An arginine sits partway along one β-strand of the ester cyclase from Solirubrobacter, a long, positively charged side chain in a run of leucine, isoleucine and valine. This protein was the target for an 83-residue minibinder.

Target sequence: MTNTALVHRYLEAWNTGDLDAFDALIAPDYVNHSPGLPDPQPGPEGLKPIVAAMRRDTPDLRFELLRIVDGGDHVCVHTRVHPFNALQMQIERIHDDQIAEHWRVTQP

Starting binder sequence: MKKLRLTVIAEKDGKEIAFVTEVNVIPEKEEDDEELVKQLGMVVSHAFGLSKPSKIVRAEYDGNKARVETEDGVIFNIEYEEI

A model of the two together, with the target as the first chain:
């Protein structure tokens, strides 16, 4: 699977709430460095409750993909987050065709 | 798809790291390249171990160059070239 295809499926799972899809996309040792999050469990089991909770609180939550910057081991994803109309960039570290590490960068 | 060569100088607390790397940019929609450049160099610099990504507190652009300062005190000087 290409890094681009992996990122597309990752965002699709977020946008549709397909939590089971994360089992294939997210590494078992996945670490989420997003600011303001409690120290979640590693792997997909740490991510699924976050996705479920955010989609419950904001049912029209949608990450609109603007650009992928593929650097090989790290992929940068530039998105617009609806309904807030907010710009966000994320870093995904890819290992063995899975997302192993995630950072979120926000703008002023 | 375009391929970019990034030259990045990242500085924190008197320590400096400089590196050159190449990335592929795959645009999905029309977007402001200035936003991409200011975050891209910082994000790639993090991937080479200088600091974790952090909130941008100041960013300045001049053509293919950007200077970005983050809340954790890192300053990134980023230049890119399409190759």
């Amino acid at each position: 699977m290409t890094n681009t295809a992996l990122v597309h499926r990752y965002l699709e799972a977020w946008n549709t709430g397909d939590l089971d899809a994360f089992d294939a996309l997210i590494a078992p040792d996945y670490v989420n460095h997003s600011p303001g999050l409690p120290d979640p469990q590693p792997g997909p089991e740490g991510l699924k409750p976050i996705v479920a909770a955010m989609r419950r609180d904001t049912p029209d939550l949608r990450f609109e993909l603007l650009r992928i910057v593929d650097g090989g081991d790290h992929v940068c994803v530039h998105t617009r987050v609806h309904p807030f109309n907010a710009l966000q960039m994320q870093i995904e570290r890819i290992h063995d065709d899975q997302i192993a590490e995630h950072w979120r960068v926000t703008q002023p | 798809m375009k391929k970019l060569r990034l030259t990045v100088i990242a500085e924190k607390d008197g320590k400096e790291i400089a590196f050159v790397t190449e990335v592929n940019v795959i645009p999905e929609k029309e977007e402001d390249d200035e936003e991409l450049v200011k975050q891209l160099g910082m994000v790639v610099s993090h991937a080479f171990g200088l600091s974790k990504p952090s909130k941008i507190v100041r960013a300045e652009y001049d053509g293919n160059k950007a200077r970005v300062e983050t809340e954790d005190g890192v300053i990134f000087n980023i230049e890119y070239e399409e190759i």

Every structure and binding effect described here came from computation, and none was measured in an experiment. Each variant was made from the best design so far, called the reference, and compared with it. At the outset the reference was the starting binder, which could not be placed on the target with confidence.

The variant carrying M42V, A47T and K52H had a looser predicted grip than the reference. It put two β-branched side chains, which helices generally tolerate poorly, into the binder's first helix and replaced a loop lysine with histidine. Neither design had a dependable position on the target, so contacts could not explain the loss.

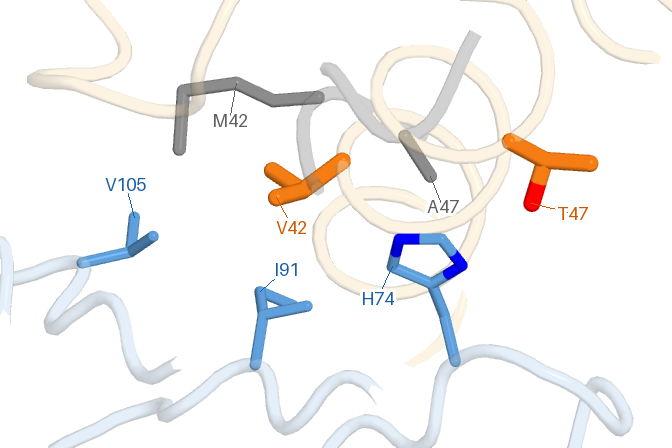
A47T and M42V near the target's His74, Ile91 and Val105, with old side chains in gray, new ones in orange and target residues in blue. These views use one predicted model apiece and draw its polar contacts as dashes; the text goes by what most predictions agree on, which may be fewer bonds.

When N24M, Q39F and I56L were introduced, modelled binding weakened. Two polar amides, one in the binder's second strand and one in its first helix, became hydrophobic, while a loop isoleucine became its isomer. The extra greasy surface produced no convincing complex.

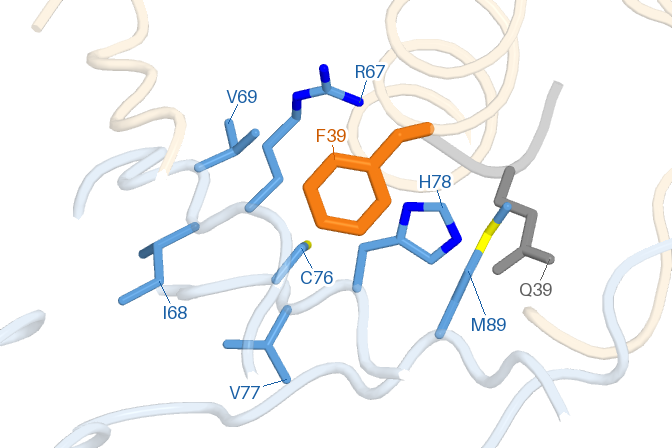
Q39F with target residues including Arg67, Val69, Cys76, His78 and Met89.

Together, N24F, I26W and E28W probably left the binder holding less tightly, according to the prediction. They loaded the second strand and the loop after it with large aromatics. Such rings can bury a lot of surface, but the placement remained uncertain, and no single ring could be blamed.

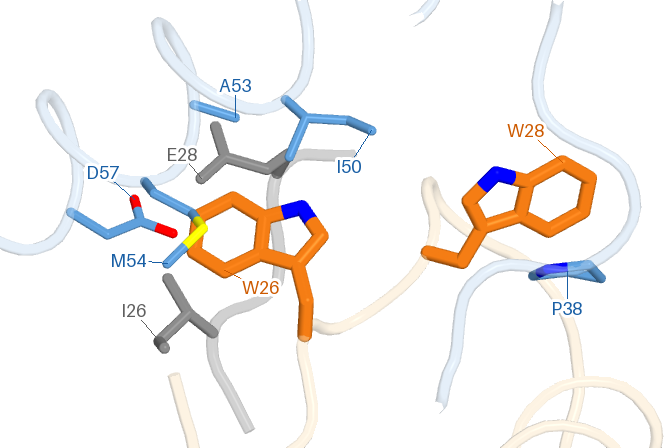
I26W and E28W near the target's Pro38, Ile50 and Met54, with the old binder laid onto the new pose.

E31V was expected to weaken binding. It traded a carboxylate in a binder loop for a small hydrophobic group, with no trustworthy contacts before or after to show why that mattered.

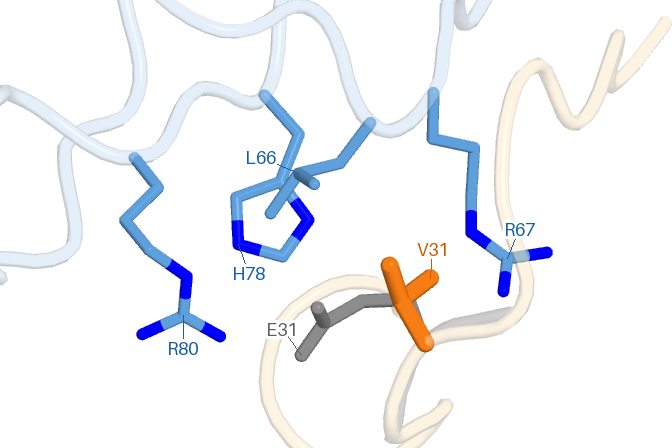
E31V beside the target's Leu66, Arg67, His78 and Arg80.

The L36W variant's computed grip was looser than the reference's. A leucine in the first helix became a much bulkier indole, and the binder still had no clear seat on the target.

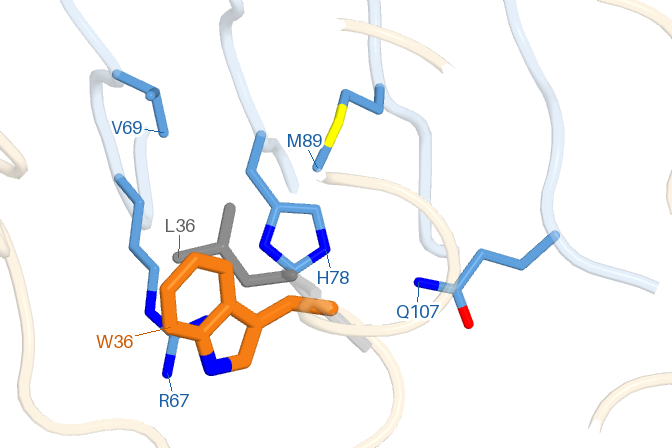
L36W with the target's Arg67, Val69, His78 and Met89.

With E22K in place, predicted binding weakened. This reversed a charge on the binder's second strand, but without a reliable complex the effect could not be tied to any charge on the target.

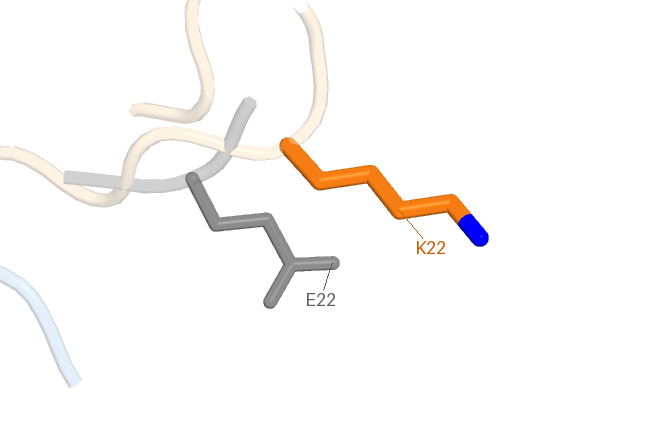
E22K, with the old binder laid onto the new pose and no target residue close enough to draw.

D33A probably made for weaker binding, as modelled. Alanine generally suits a helix better than aspartate does, yet this change in the first helix left the docking unresolved and the loss unexplained.

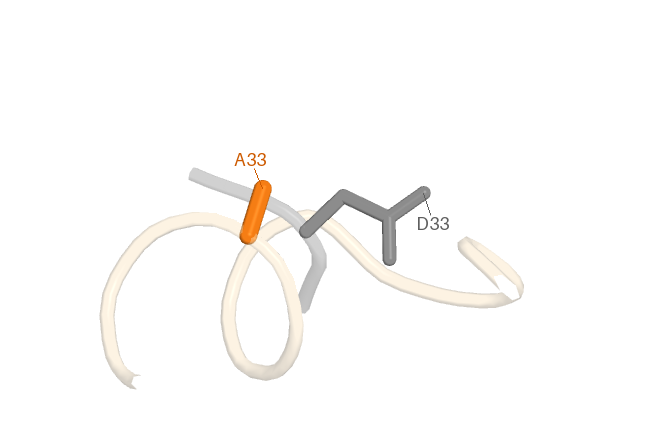
D33A, with the old binder overlaid on the new pose and no target residue within drawing range.

K29E was predicted to reduce affinity. Turning a positive charge negative in the loop after the second strand was not enough to give the binder a definite place on the target.

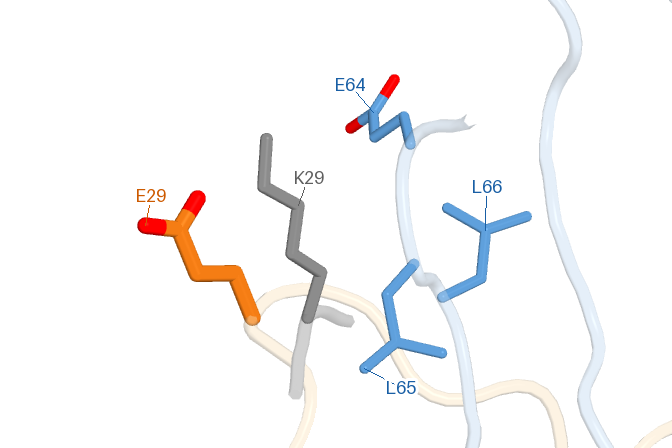
K29E alongside the target's Glu64, Leu65 and Leu66.

The variant with V23Y, V25I and A47H had a looser modelled hold. Two valines in the second strand grew larger, and an alanine in the first helix gained an imidazole ring. There were again no dependable contacts to interpret, and the starting binder remained the reference.

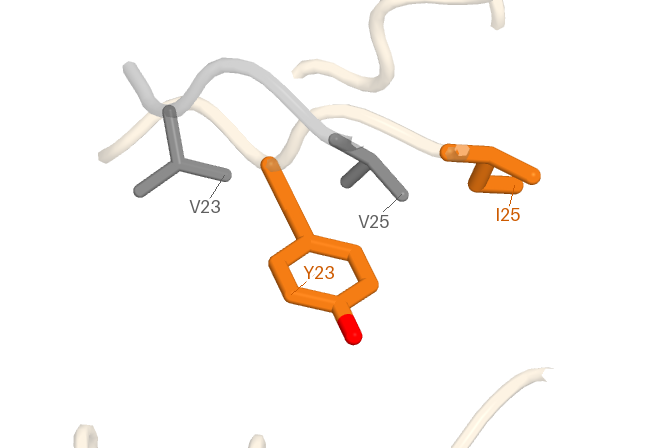
V23Y and V25I, with the old binder laid onto the new pose and no target residue near enough to show.

When N24T, P27E and K29E were introduced, predicted binding improved greatly. The binder now docked convincingly, with its second strand alongside a strand of the target. Binder Thr24 made a backbone-to-backbone hydrogen bond with target Asp70, and binder Glu29 made another with target Leu66 while also resting against it. Between them, binder Glu27 formed a salt bridge with the target's Arg67.

Proline lacks a backbone NH and tends to disrupt strands, so replacing it may have allowed a more regular pairing as well as supplying a complementary charge. The three changes arrived together, however, so none could take sole credit. K29E had been unfavorable alone, and here it brought a negative charge close to the target's Glu64. All three were carried forward in the new reference.

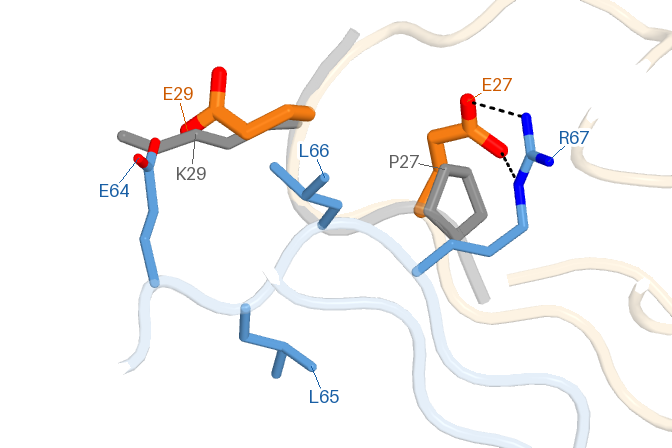
K29E and P27E with the target's Glu64, Leu65, Leu66 and Arg67.

T24V, H46A and S54D probably left the binder far less tightly bound, by prediction. In the reference, binder Thr24 paired with target Asp70, His46 in the binder's helix lay against the target's His74, Ile91 and Trp103, and Ser54 in a binder loop grazed target Val105. The variant lost its well-defined position altogether. Removing the histidine ring was a plausible cause, since a methyl group cannot cover the same patch, but the other two changes could have contributed.

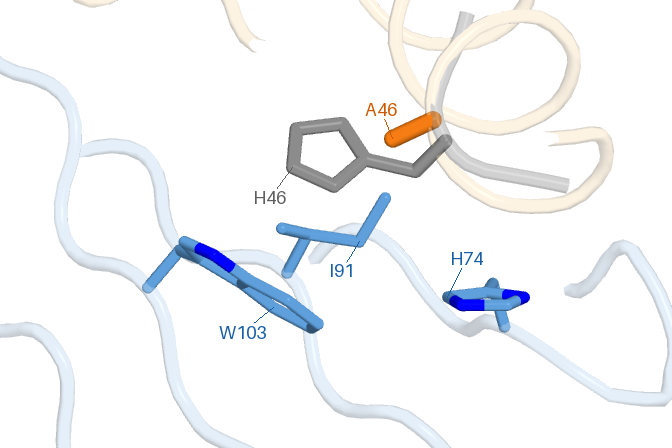
H46A by the target's His74, Ile91 and Trp103, with the variant laid onto the reference's pose.

The combination of E31D, D32R and A47S was expected to weaken binding sharply. The binder's Glu31 had reached from its loop to lie against target Leu66, form a salt bridge with Arg67 and hydrogen-bond to His78. Binder Asp32 and Ala47 had only brushed the target's Arg67 and His74, respectively. Afterward, no reliable complex remained. A shorter acid and a new positive charge near the target's arginine might both have hurt, though their effects were not separated.

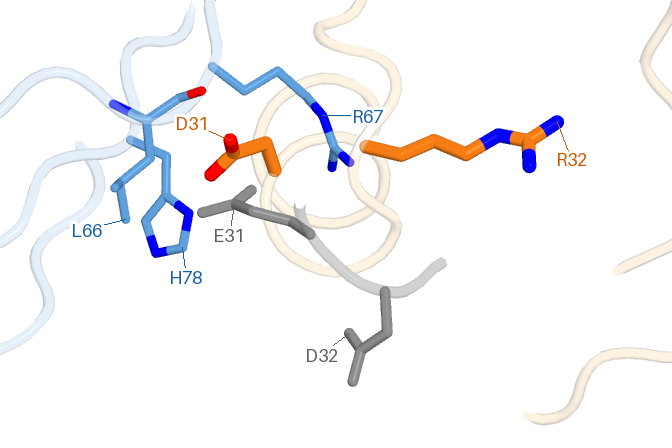
E31D and D32R near the target's Leu66, Arg67 and His78, with the variant laid onto the reference's pose.

The E28Y variant's predicted grip was far tighter than before. Glu28, in the binder loop just past the second strand, had touched the target's Leu65 and Leu66 and shared a backbone hydrogen bond with Leu66. Tyrosine preserved all of that, added packing against the target's Ile68 and His8, and hydrogen-bonded to His8, which lies in a helix.

The likely reason was a better chemical match: an aromatic ring suits leucine and isoleucine more than a carboxylate does, and a hydroxyl gives histidine a polar partner. The gain came even though the binder's Glu35 and Met42 lost contact with target Met89. This variant became the reference.

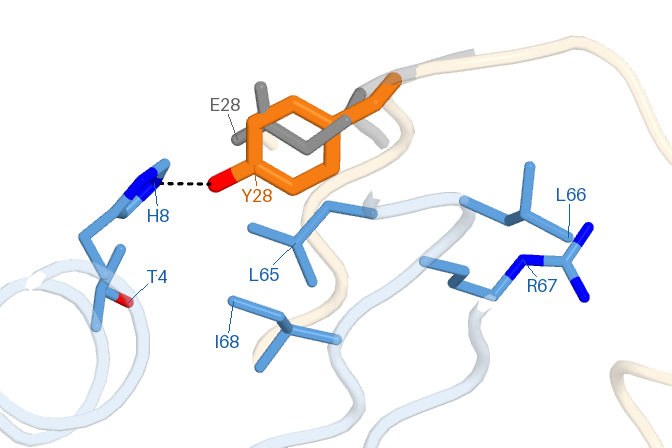
E28Y among the target's Thr4, His8, Leu65, Leu66 and Ile68.

Once L36Y was introduced, computed binding weakened greatly. Both the old and new side chains in this helix position leaned on target Arg67, but the surroundings shifted. Binder Val25, Gln39 and Met42 gained interactions with target Val69, Arg67 and Met89, respectively, while binder Ile26 stopped packing against target Ile68 and binder Lys38 left target Met89. The larger ring may have nudged the binder into a poorer fit, for which the new contacts did not compensate.

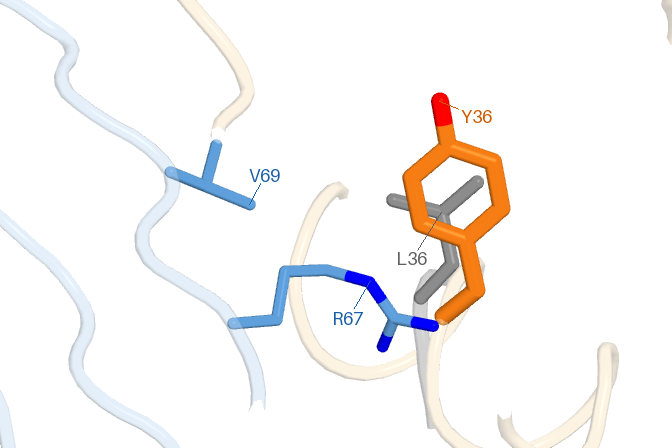
L36Y next to the target's Arg67 and Val69.

I56V probably left the binder holding about as tightly in the model. The loop isoleucine had no consistent contact with the target, and valine only skimmed the target's Thr106 and Pro108. One carbon fewer at the margin of the interface apparently mattered little, and the change was not kept.

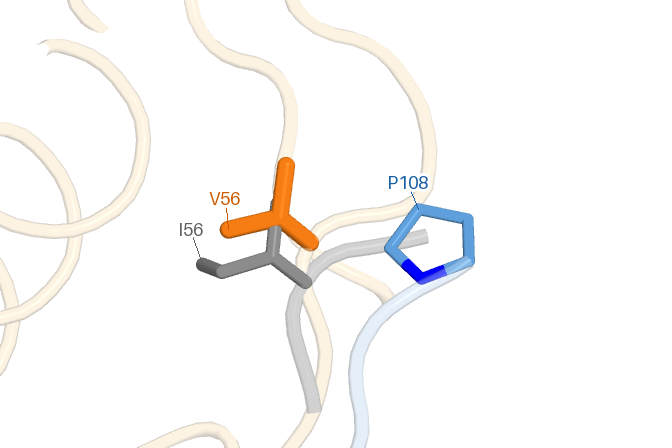
I56V near the target's Pro108.

T24N, a return to the starting residue, was expected to weaken binding. The backbone hydrogen bond to target Asp70 survived, so the contacts did not explain the loss. Threonine favors β-strands more than asparagine does and may have held the binder's strand in better shape for pairing. Valine shares that preference, but it had been tried here only alongside other changes. Thr24 stayed in the binder.

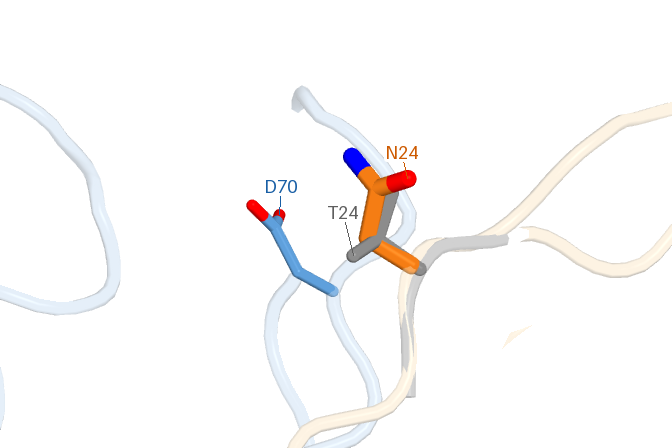
T24N beside the target's Asp70.

The M42Y variant's modelled grip was neither clearly tighter nor looser. Met42 in the binder's helix had touched target Ile91, whereas tyrosine spread across the target's Cys76, Met89, Ile91 and Val105. Binder Glu35 also regained contact with target Met89. This largely hydrophobic patch seemed to have room for a ring, but the broader contact brought no clear predicted benefit, and the reference was unchanged.

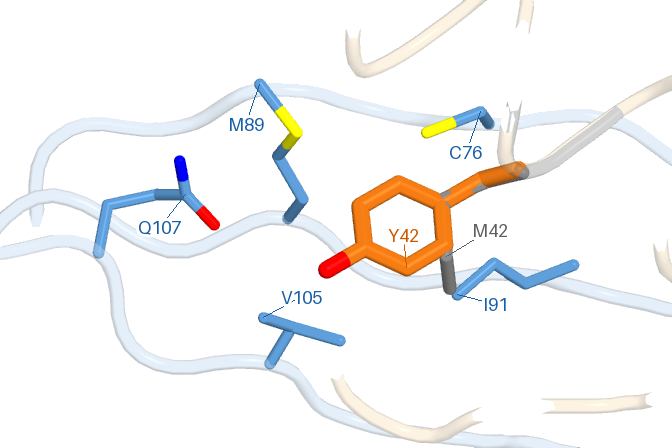
M42Y with the target's Cys76, Met89, Ile91 and Val105.

With T24N, H46M and A47N introduced, predicted binding weakened. Binder Asn24 kept the backbone bond to target Asp70. In the binder's helix, Met46 still met the target's His74 and Trp103 but lost Ile91, while Asn47 replaced alanine's faint touch with hydrogen bonds to the backbone of target Gly71 and His74 and to the His74 side chain. Binder Pro53 also settled against target Trp103. Because T24N had been unfavorable alone, it might have accounted for the decline, leaving the worth of the two helix changes uncertain.

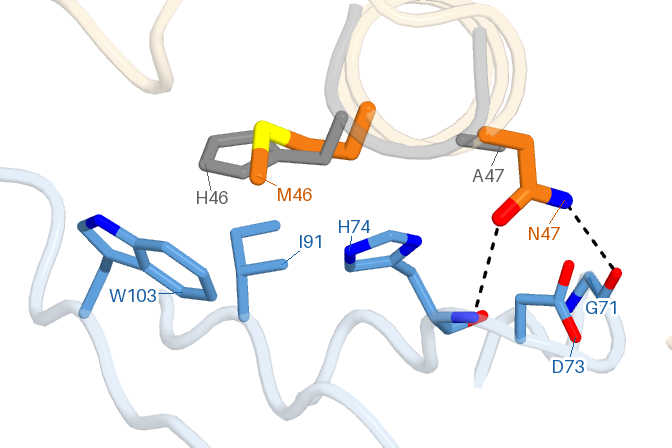
H46M and A47N with the target's Gly71, His74, Ile91 and Trp103.

E31V, M42Y and A47N probably left predicted affinity about where it was. Binder Val31 kept contact with target Leu66 and made a backbone hydrogen bond to Arg67, but gave up glutamate's salt bridge to Arg67 and its hydrogen bond to His78. Binder Tyr42 again covered the patch around target Met89 and Ile91, and binder Asn47 again bonded to target Gly71 and His74. Gains along the helix may have offset losses in the loop, or the glutamate may have mattered less than its contacts suggested. These changes were not adopted.

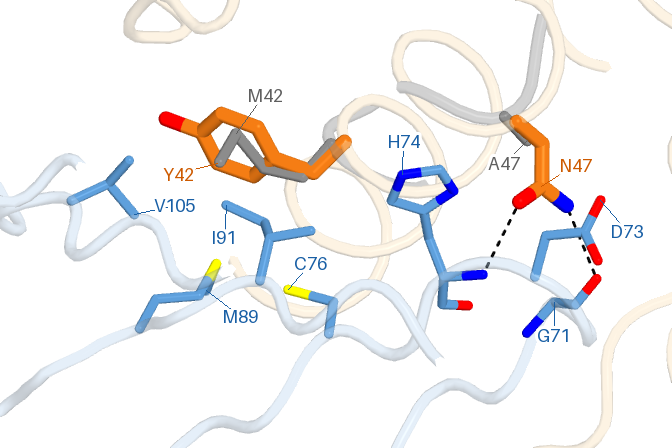
M42Y and A47N with the target's Gly71, His74, Cys76, Met89 and Ile91.

The best design overall carried N24T, P27E, E28Y and K29E. It had a confidently modelled interface and was predicted to bind far better than the starting binder.

Final binder sequence: MKKLRLTVIAEKDGKEIAFVTEVTVIEYEEEDDEELVKQLGMVVSHAFGLSKPSKIVRAEYDGNKARVETEDGVIFNIEYEEI

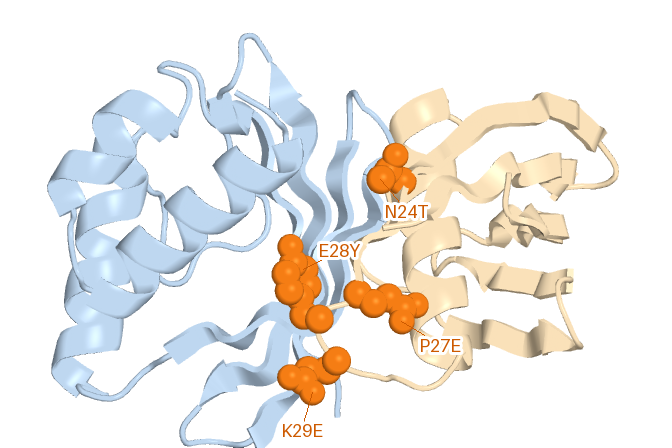
The whole final complex, with the target in pale blue, the binder in pale orange and the side chains that differ from the start as orange spheres.

What the predictions favored against this target was a binder strand and adjoining loop that paired with the target's backbone, with binder position 24 bonding to Asp70, 26 to Ile68, and 28 and 29 to Leu66. Single changes supported two side chains there: threonine over asparagine at 24, and especially tyrosine over glutamate at 28, where it combined hydrophobic packing with a hydrogen bond to target His8. Glutamates at binder positions 27 and 31 both formed salt bridges with target Arg67, although the one at 31 was replaceable when the helix changed too.

The binder's first helix supplied the other half of the interface. Its Gln39 and Val43 covered the target's Val69 and Cys76, position 42 accepted either methionine or tyrosine against target Ile91, and its His46 set a ring against the target's His74, Ile91 and Trp103. The predictions disfavored a bulky aromatic in place of binder Leu36. With less certainty, because the evidence came from combined changes, they also argued against proline at 27, alanine at 46, and a shortened acid at 31 with an arginine beside it at 32.